The target is a bacterial adenine phosphoribosyltransferase.

Target sequence: MDYSKYIGVTPDFPKKGISFKDISPLLRNPEAFRACIKEMAQKAKKFNPTVLCGPESRAFIFGAALAYEMGIGFVMARKAGKLPGVTFKTTYQLEYGTATLEVPAASFKSGDRVLMIDDLMATGGSFAALKSLIESAGGTPVGALCFINLKELHGEKAFNLPFESLIDLSDN

Starting minibinder sequence: SRFKGSPGEQVELVKRVYDPERKDAPNGIVEYRVTIERHLDGSLSLTPESEASARALREQMEAILQ

Structure prediction before any mutation:
């Protein structure tokens, strides 16, 4: 299936120089979304994961659907202040500022093999941060899988783990 | 046995507790923090923000050091 025809592109949104990739048409189309999740699940099997983990917010859509398809769990990494109790927190760089992610400290069991999930890979900063959180919380990050890879940005270099994507799009 | 952070990386261990008697806390939520850093030689530094943070996160700090 050509998934790119279900992805909107809005130039200069939300800021000048950003090419926004809009997944809303994909999500609204039940056949395209189901096909996308089934293909991503096949790619995910190569990593032999016991659990998935993805950052807030759009990653939750893919992470939850994949976890359901694969019959395994999903751990949410949330922005600072969104989780109660004891967490691990990291701060990472964006092109325009910093961001934070947290996971519950008790998110992972000994021996958990954690596949990192996002809808779109750009610079790899969120995956590098997520890798650090998973390790801090006692899990073993085994790789990353995303729906869209902005290949020109070479984001896989940010976290030194196996990486797969379903489609490549231009950062324009 | 728990913490596997890479050398040169920093992470925070955070605990959020509702305490309505802490008037300085937004919405009564007190946040306790410990900074964790793994050095290039493999050693760990755990730096609580305060003595209250060290007490609130004692069990987690002990687990990380063990």
């Amino acid at each position: 299936m050509d998934y790119s025809k279900y992805i909107g592109v809005t130039p200069d949104f939300p800021k000048k120089g950003i090419s926004f990739k809009d997944i809303s048409p994909l999500l609204r189309n039940p056949e395209a979304f189901r096909a996308c999740i089934k293909e991503m699940a096949q790619k995910a099997k190569k990593f032999n994961p016991t659990v998935l983990c993805g950052p807030e917010s759009r990653a939750f859509i893919f992470g939850a659907a994949l976890a359901y398809e694969m019959g395994i769990g999903f751990v949410m990494a949330r922005k600072a202040g969104k989780l109660p109790g004891v967490t691990f927190k990291t701060t990472y760089q964006l092109e325009y500022g910093t961001a934070t992610l947290e996971v519950p400290a008790a998110s992972f069991k000994s021996g958990d093999r954690v596949l990192m999930i996002d809808d779109l890979m750009a610079t790899g900063g969120s995956f590098a941060a997520l890798k650090s959180l998973i390790e801090s919380a006692g899990g073993t990050p085994v790789g990353a899988l995303c729906f869209i890879n902005l290949k020109e940005l070479h984001g896989e270099k940010a976290f030194n783990l196996p990486f797969e994507s379903l489609i490549d799009l231009s950062d324009n | 046995s728990r913490f596997k952070g890479s050398p040169g990386e920093q992470v925070e261990l955070v605990k959020r507790v509702y305490d309505p008697e802490r008037k300085d806390a937004p919405n009564g939520i007190v946040e306790y923090r410990v900074t964790i850093e793994r050095h290039l030689d493999g050693s760990l530094s755990l730096t609580p923000e305060s003595e209250a943070s060290a007490r609130a996160l004692r069990e987690q700090m002990e687990a990380i050091l063990q």

All structures and binding effects described here are computed, not measured in a laboratory.

The first variant, K4R/V11S/R16H/Q60F, alters four binder positions. Lys4 lies against target Glu135, Val11 against Phe88, Lys89 and Ser136, and Gln60 against Val86, while Arg16 forms a salt bridge with Glu102 and hydrogen bonds to the Leu83 and Gly85 backbone. The predicted effect is strongly detrimental, and the starting design remains the reference for comparison. The binder shifts, Ser11 trades nonpolar contacts for a hydrogen bond to target Ser136, and His16 replaces the salt bridge with a hydrogen bond. Either may matter, but neither is isolated.

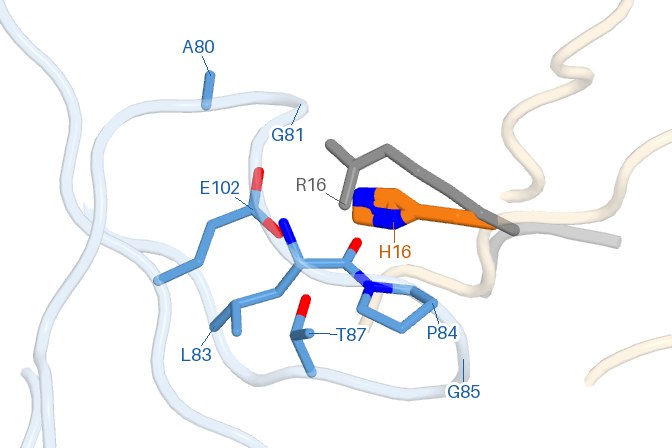
R16H near target Pro84, Gly85 and Glu102, with the old side chain gray, the new one orange and target residues blue. Each close-up shows one of several predicted models, with close polar atoms joined by dashes; the text follows the consensus of the predictions, so the two can differ.

R16Y changes only the binder strand residue that bridges to target Glu102 and bonds to the adjoining loop. The model predicts a stronger interface, and this variant becomes the reference. Tyr16 keeps the backbone bond to target Gly85, hydrogen bonds to Glu102, and both touches Gly81 and bonds to its backbone. A ring with a polar tip may suit this site by covering the loop while still satisfying the carboxylate.

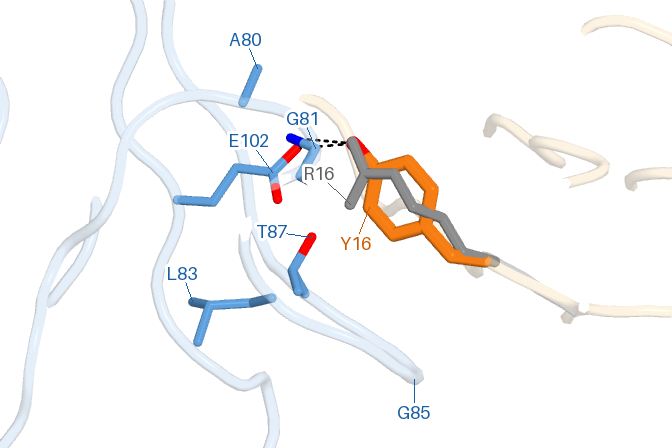
R16Y near target Gly81, Gly85 and Glu102.

L13G removes a side chain that rests on target Val86 and Phe88 from the binder's first strand. The result is much poorer predicted binding. No reliable placement emerges, plausibly because glycine both uncovers this hydrophobic patch and loosens the strand.

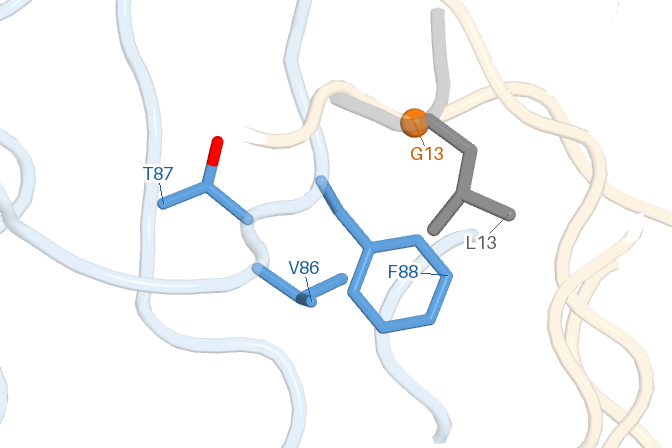
L13G beside target Val86, Thr87 and Phe88.

Next comes S6N/E9D/E12L/L57Y. Binder Ser6 and Glu9 hydrogen bond to target Glu135 and Ser132, respectively, Glu12 forms a backbone bond and a salt bridge with Lys89, and Leu57 touches Val86. The combination is expected to hurt binding severely. The model cannot place the binder with confidence, and although leucine cannot sustain the salt bridge, that is only one possible cause.

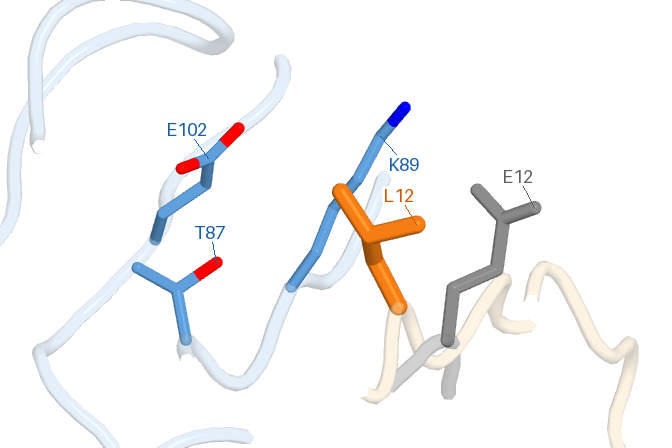
E12L near target Thr87, Lys89 and Glu102.

I64V shortens a binder helix residue that contacts target Phe88. Its computed effect is strongly detrimental. Val64 still reaches the ring, so the contacts do not explain the loss, though a smaller side chain may fill the space less snugly.

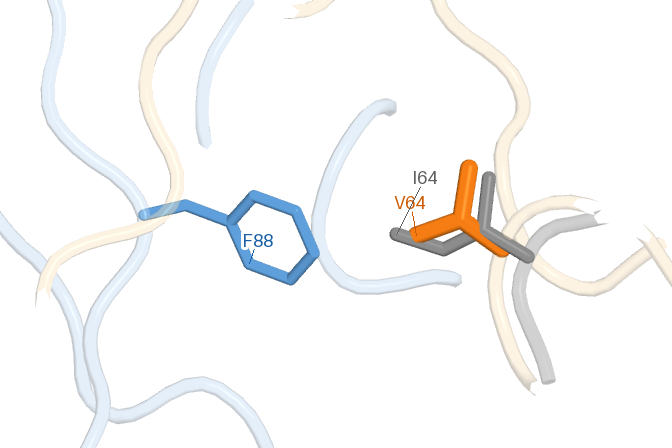
I64V beside target Phe88.

In R2L/S6N/I36F/Q60M, the binder residues replaced are Arg2, which bonds to the target's Phe108 backbone and touches Lys109; Ser6, which bonds to Glu135; Ile36, against Phe88; and Gln60, against Val86. The modelled interface is far weaker. Phe36 and Met60 keep their partners, but Leu2 only grazes the target, Asn6 makes no persistent contact, and binder Lys4 loses a hydrogen bond to target Thr140. Weaker polar anchoring of the N-terminal loop may be responsible.

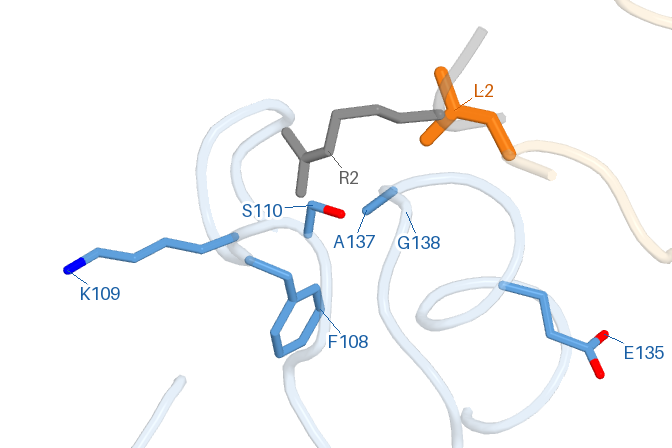
R2L near target Phe108, Lys109 and Glu135.

L13F enlarges the binder side chain lying on target Val86 and Phe88. Predicted binding is much poorer, and the complex has no dependable arrangement. Together with the glycine result, this suggests that the site needs a hydrophobic group of about leucine's size and shape.

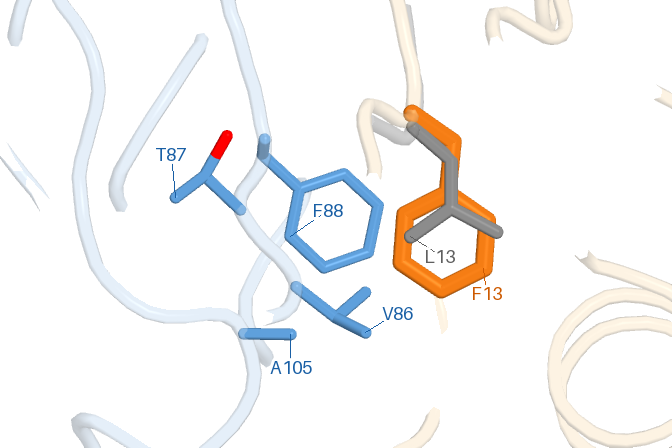
L13F near target Val86, Phe88 and Ala105.

Consider next R2K/F3H/G5S/E12K. Binder Arg2 holds the target's Phe108 backbone, Phe3 rests on Phe88 and Ser136, Gly5 skirts Glu135 and Ser136, and Glu12 pairs with Lys89. These changes are predicted to harm binding greatly, leaving the binder's position uncertain. Lys12 would face a like charge and His3 would make a hydrophobic contact more polar, but their effects cannot be separated.

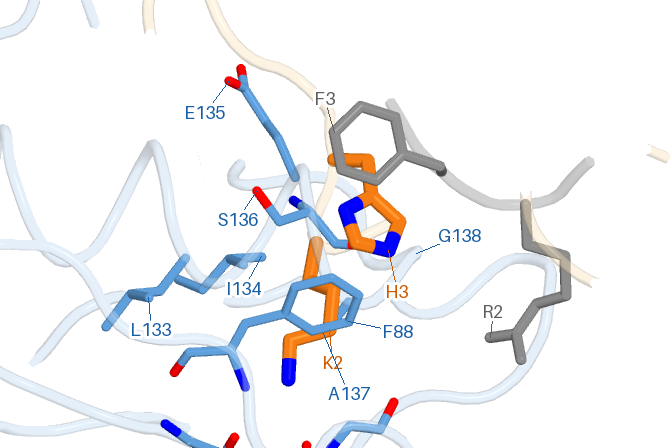
R2K and F3H near target Phe88, Glu135 and Ser136, with the variant laid onto the reference pose.

R2P/E9K/Y16F/L57I replaces binder residues that hydrogen bond to target Phe108 (Arg2), Ser132 (Glu9) and Gly81, Gly85 and Glu102 (Tyr16), along with Leu57 on Val86. The prediction is strongly unfavorable. Ile57 preserves its contact, but Pro2 and Lys9 scarcely reach the target, and Phe16 merely rests on Gly81. The lost hydrogen bonds probably outweigh a new salt bridge between binder Glu31 and target Lys89.

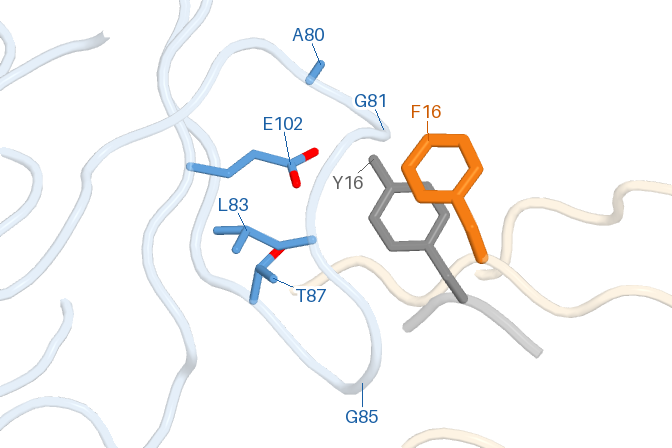
Y16F near target Gly81, Gly85 and Glu102.

K4R conserves the charge of a binder loop residue that lies along target Glu135, bonds to its backbone and also bonds to Thr140. The model predicts a weaker interface, by a clear but not large margin. Arg4 retains all these interactions, so the contacts offer no explanation.

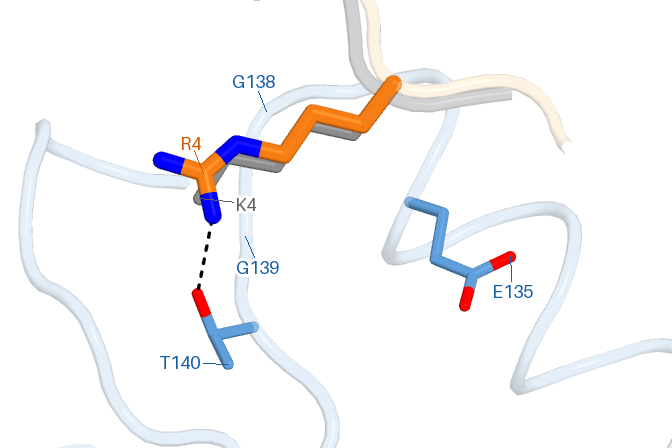
K4R near target Glu135 and Thr140.

R2Q/F3L/Y16N/Q60V alters binder Arg2 at the target's Phe108 loop, Phe3 at Phe88 and Ser136, Tyr16 at Gly81 and Glu102, and Gln60 at Val86. The outcome is much poorer predicted binding. Leu3 and Val60 keep their partners, and Asn16 still bonds to target Glu102, but it leaves Gly81, and Gln2 loses the Phe108 bond. Smaller side chains may cover the surface less fully.

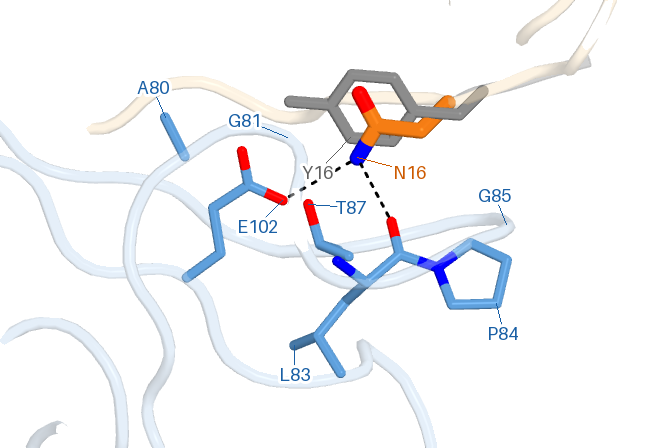
Y16N near target Gly81, Leu83, Pro84 and Glu102.

K15D reverses the charge of a binder strand residue lying against target Val86. It is expected to hurt binding considerably. Asp15 still touches the valine, but neighboring Tyr16 loses its backbone bond to target Gly85. Aspartate, which is short and a poor strand former, may disturb this end of the pairing.

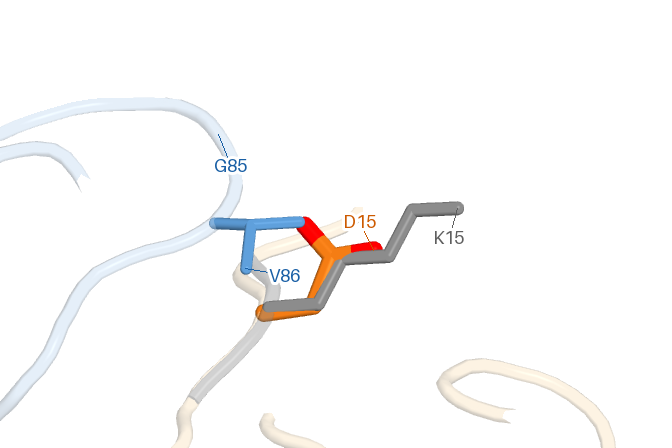
K15D beside target Gly85 and Val86.

F3A removes the binder ring that sits on target Phe88 and Ser136. The computed effect is strongly detrimental. The binder moves, bringing Ala3 to target Tyr92, Thr123 and Gly125, and binder Lys4 loses its hold on Glu135 and Thr140. The ring therefore appears to locate the N-terminal loop.

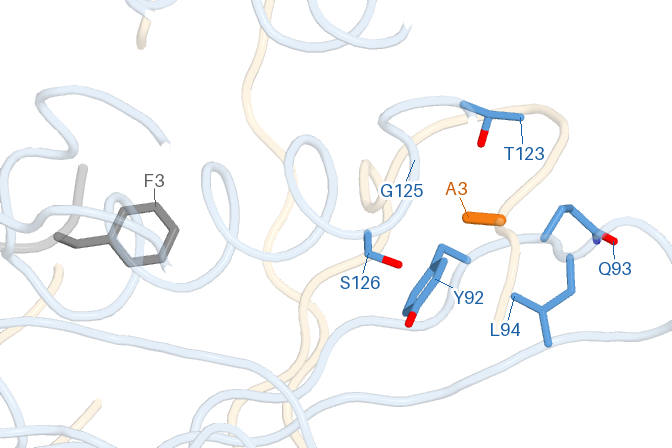
F3A near target Tyr92, Thr123 and Gly125, with the old binder laid onto the new pose.

R2F/F3A/K4G/E12I changes the binder residues that engage target Phe108, Phe88, Glu135 and Lys89, respectively. The model predicts a far weaker interface and finds no trustworthy placement. F3A alone could account for this, so little can be inferred about the other changes.

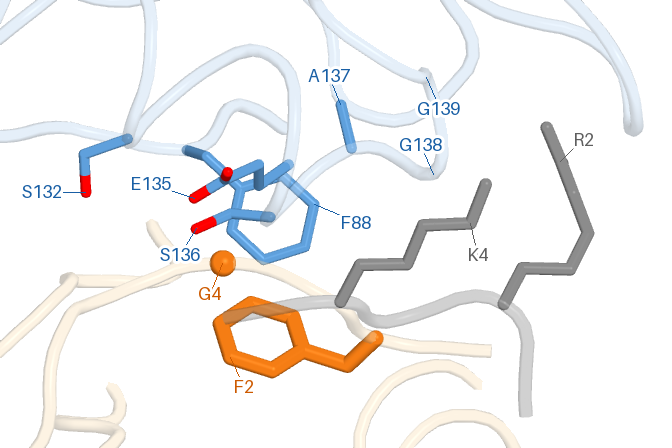
R2F and K4G near target Phe88, Glu135 and Gly138, with the variant laid onto the reference pose.

K15F puts an aromatic ring where binder Lys15 meets target Val86. Predicted binding is much poorer, with no well-defined complex. Since aspartate also fares badly, this position may need lysine's slender, flexible chain, its positive charge, or both.

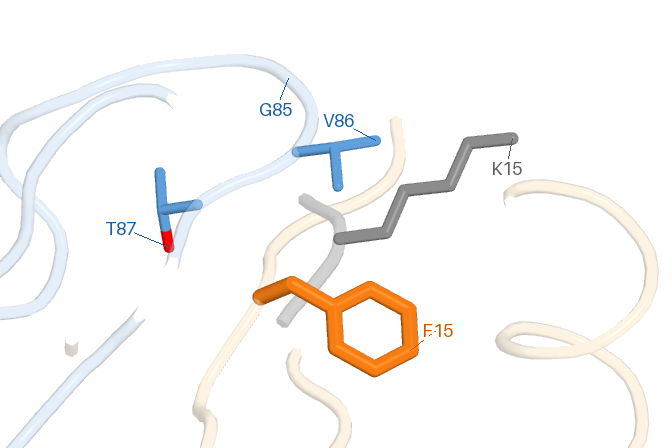
K15F near target Gly85, Val86 and Thr87, with the variant laid onto the reference pose.

Turning to F3M, a flexible hydrophobic chain replaces the binder ring on target Phe88 and Ser136. The change is predicted to hurt binding badly. Met3 keeps the contact with Ser136 but loses Phe88, which suggests, as does alanine, that the aromatic contact matters.

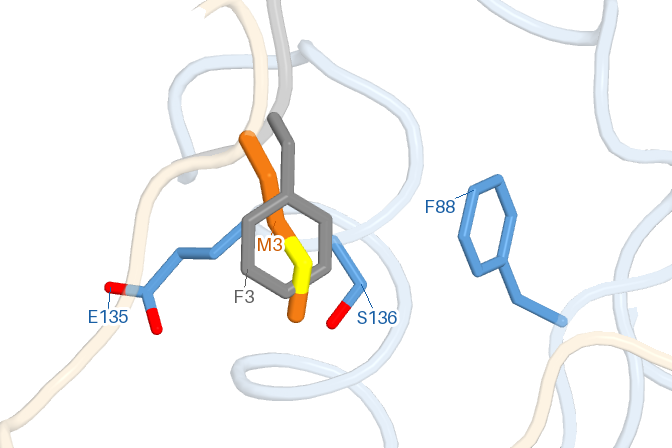
F3M near target Phe88, Glu135 and Ser136.

G5L/Q10R/Y16R/Q60E alters binder Gly5, which brushes target Glu135 and Ser136; Gln10, which brushes Thr90; Tyr16, bonded to Gly81 and Glu102; and Gln60, against Val86. The predicted effect is beneficial, and this variant becomes the reference. Leu5 and Arg10 remain peripheral, Glu60 stays on target Val86, and Arg16 restores the Glu102 salt bridge and Leu83 bond while touching Gly81. Binder Lys4 exchanges its Thr140 bond for a backbone bond to target Ser136, and binder Leu13 loses contact with Val86. Because arginine earlier fared worse than tyrosine, the gain probably depends on the accompanying changes, though none can be credited individually.

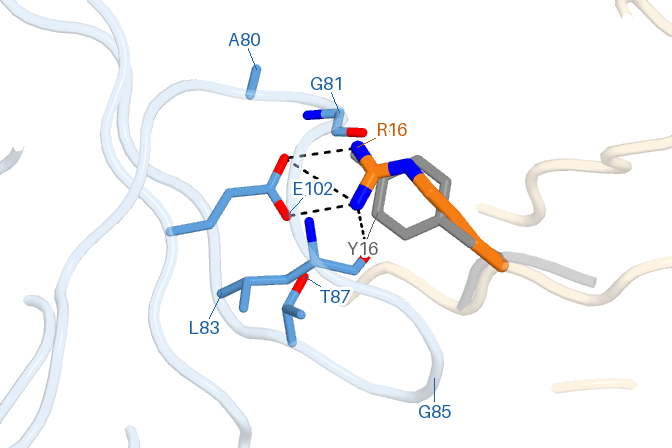
Y16R near target Gly81, Leu83, Gly85 and Glu102.

In K4N/E9Y/K15R/I36Q, the binder residues replaced are Lys4, bonded to the target's Glu135 and Ser136 backbone; Glu9, bonded to Ser132; Lys15, on Val86; and Ile36, now only marginally touching Phe88. The modelled interface is far weaker. Without a reliable structure, the cause remains unresolved.

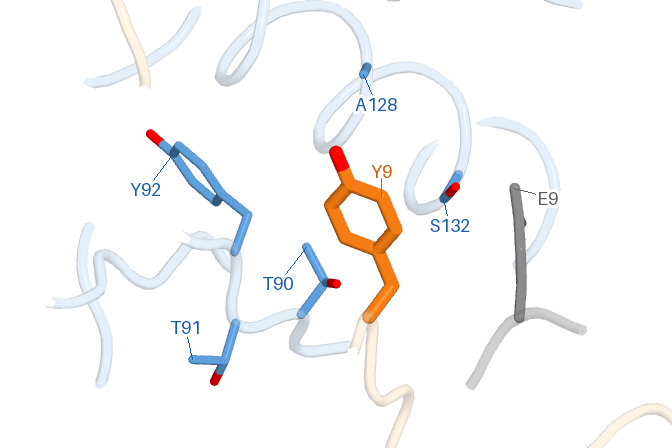
E9Y near target Thr90, Tyr92 and Ser132, with the variant laid onto the reference pose.

R16H alone replaces the binder arginine that bridges to target Glu102 and engages Gly81, Leu83 and Gly85. Predicted binding is essentially unaffected, and the reference is retained. His16 keeps the Gly85 backbone bond, touches target Pro84, and hydrogen bonds to Thr87 and Glu102. These contacts may compensate for the salt bridge, which makes histidine a less likely cause of the first variant's loss.

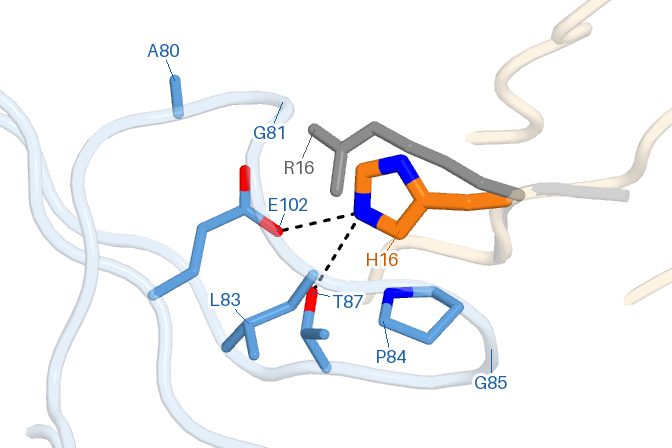
R16H near target Pro84, Gly85, Thr87 and Glu102.

The best design overall differs from the start by G5L/Q10R/Q60E, with position 16 returned to arginine. It has a confidently modelled interface and better predicted binding than the start.

Final sequence: SRFKLSPGERVELVKRVYDPERKDAPNGIVEYRVTIERHLDGSLSLTPESEASARALREEMEAILQ

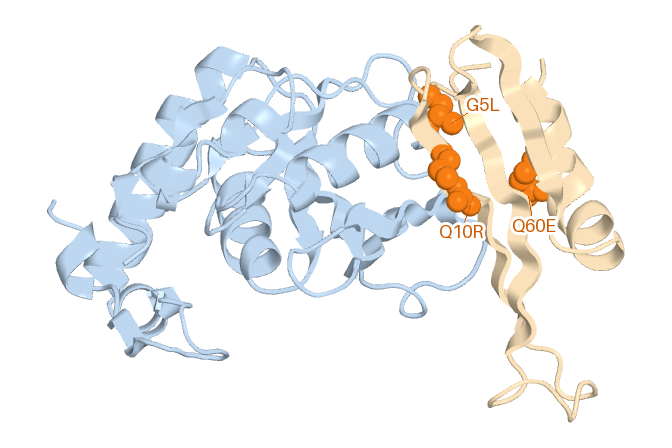
The final complex, with the target pale blue, the binder pale orange and side chains that differ from the start as orange spheres.

The predictions favor a binder strand paired with the target's Gly85 to Lys89 segment through backbone bonds from positions 12, 14 and 16, with closely fitted hydrophobic groups around target Phe88. Single changes support phenylalanine at binder position 3, leucine at 13 and isoleucine at 64, as well as lysine at 4 and 15. Position 16 is more permissive, accepting arginine, tyrosine or histidine, each able to hydrogen bond to target Glu102. Binder Arg2, Glu9, Val11 and Glu12 also contribute contacts, but they change only in combinations, so the case for keeping them is weaker. The predictions argue against shrinking the side chains around target Phe88, placing phenylalanine at binder position 13 or 15, or putting aspartate at 15, and even conservative changes such as I64V and K4R carry a computed cost.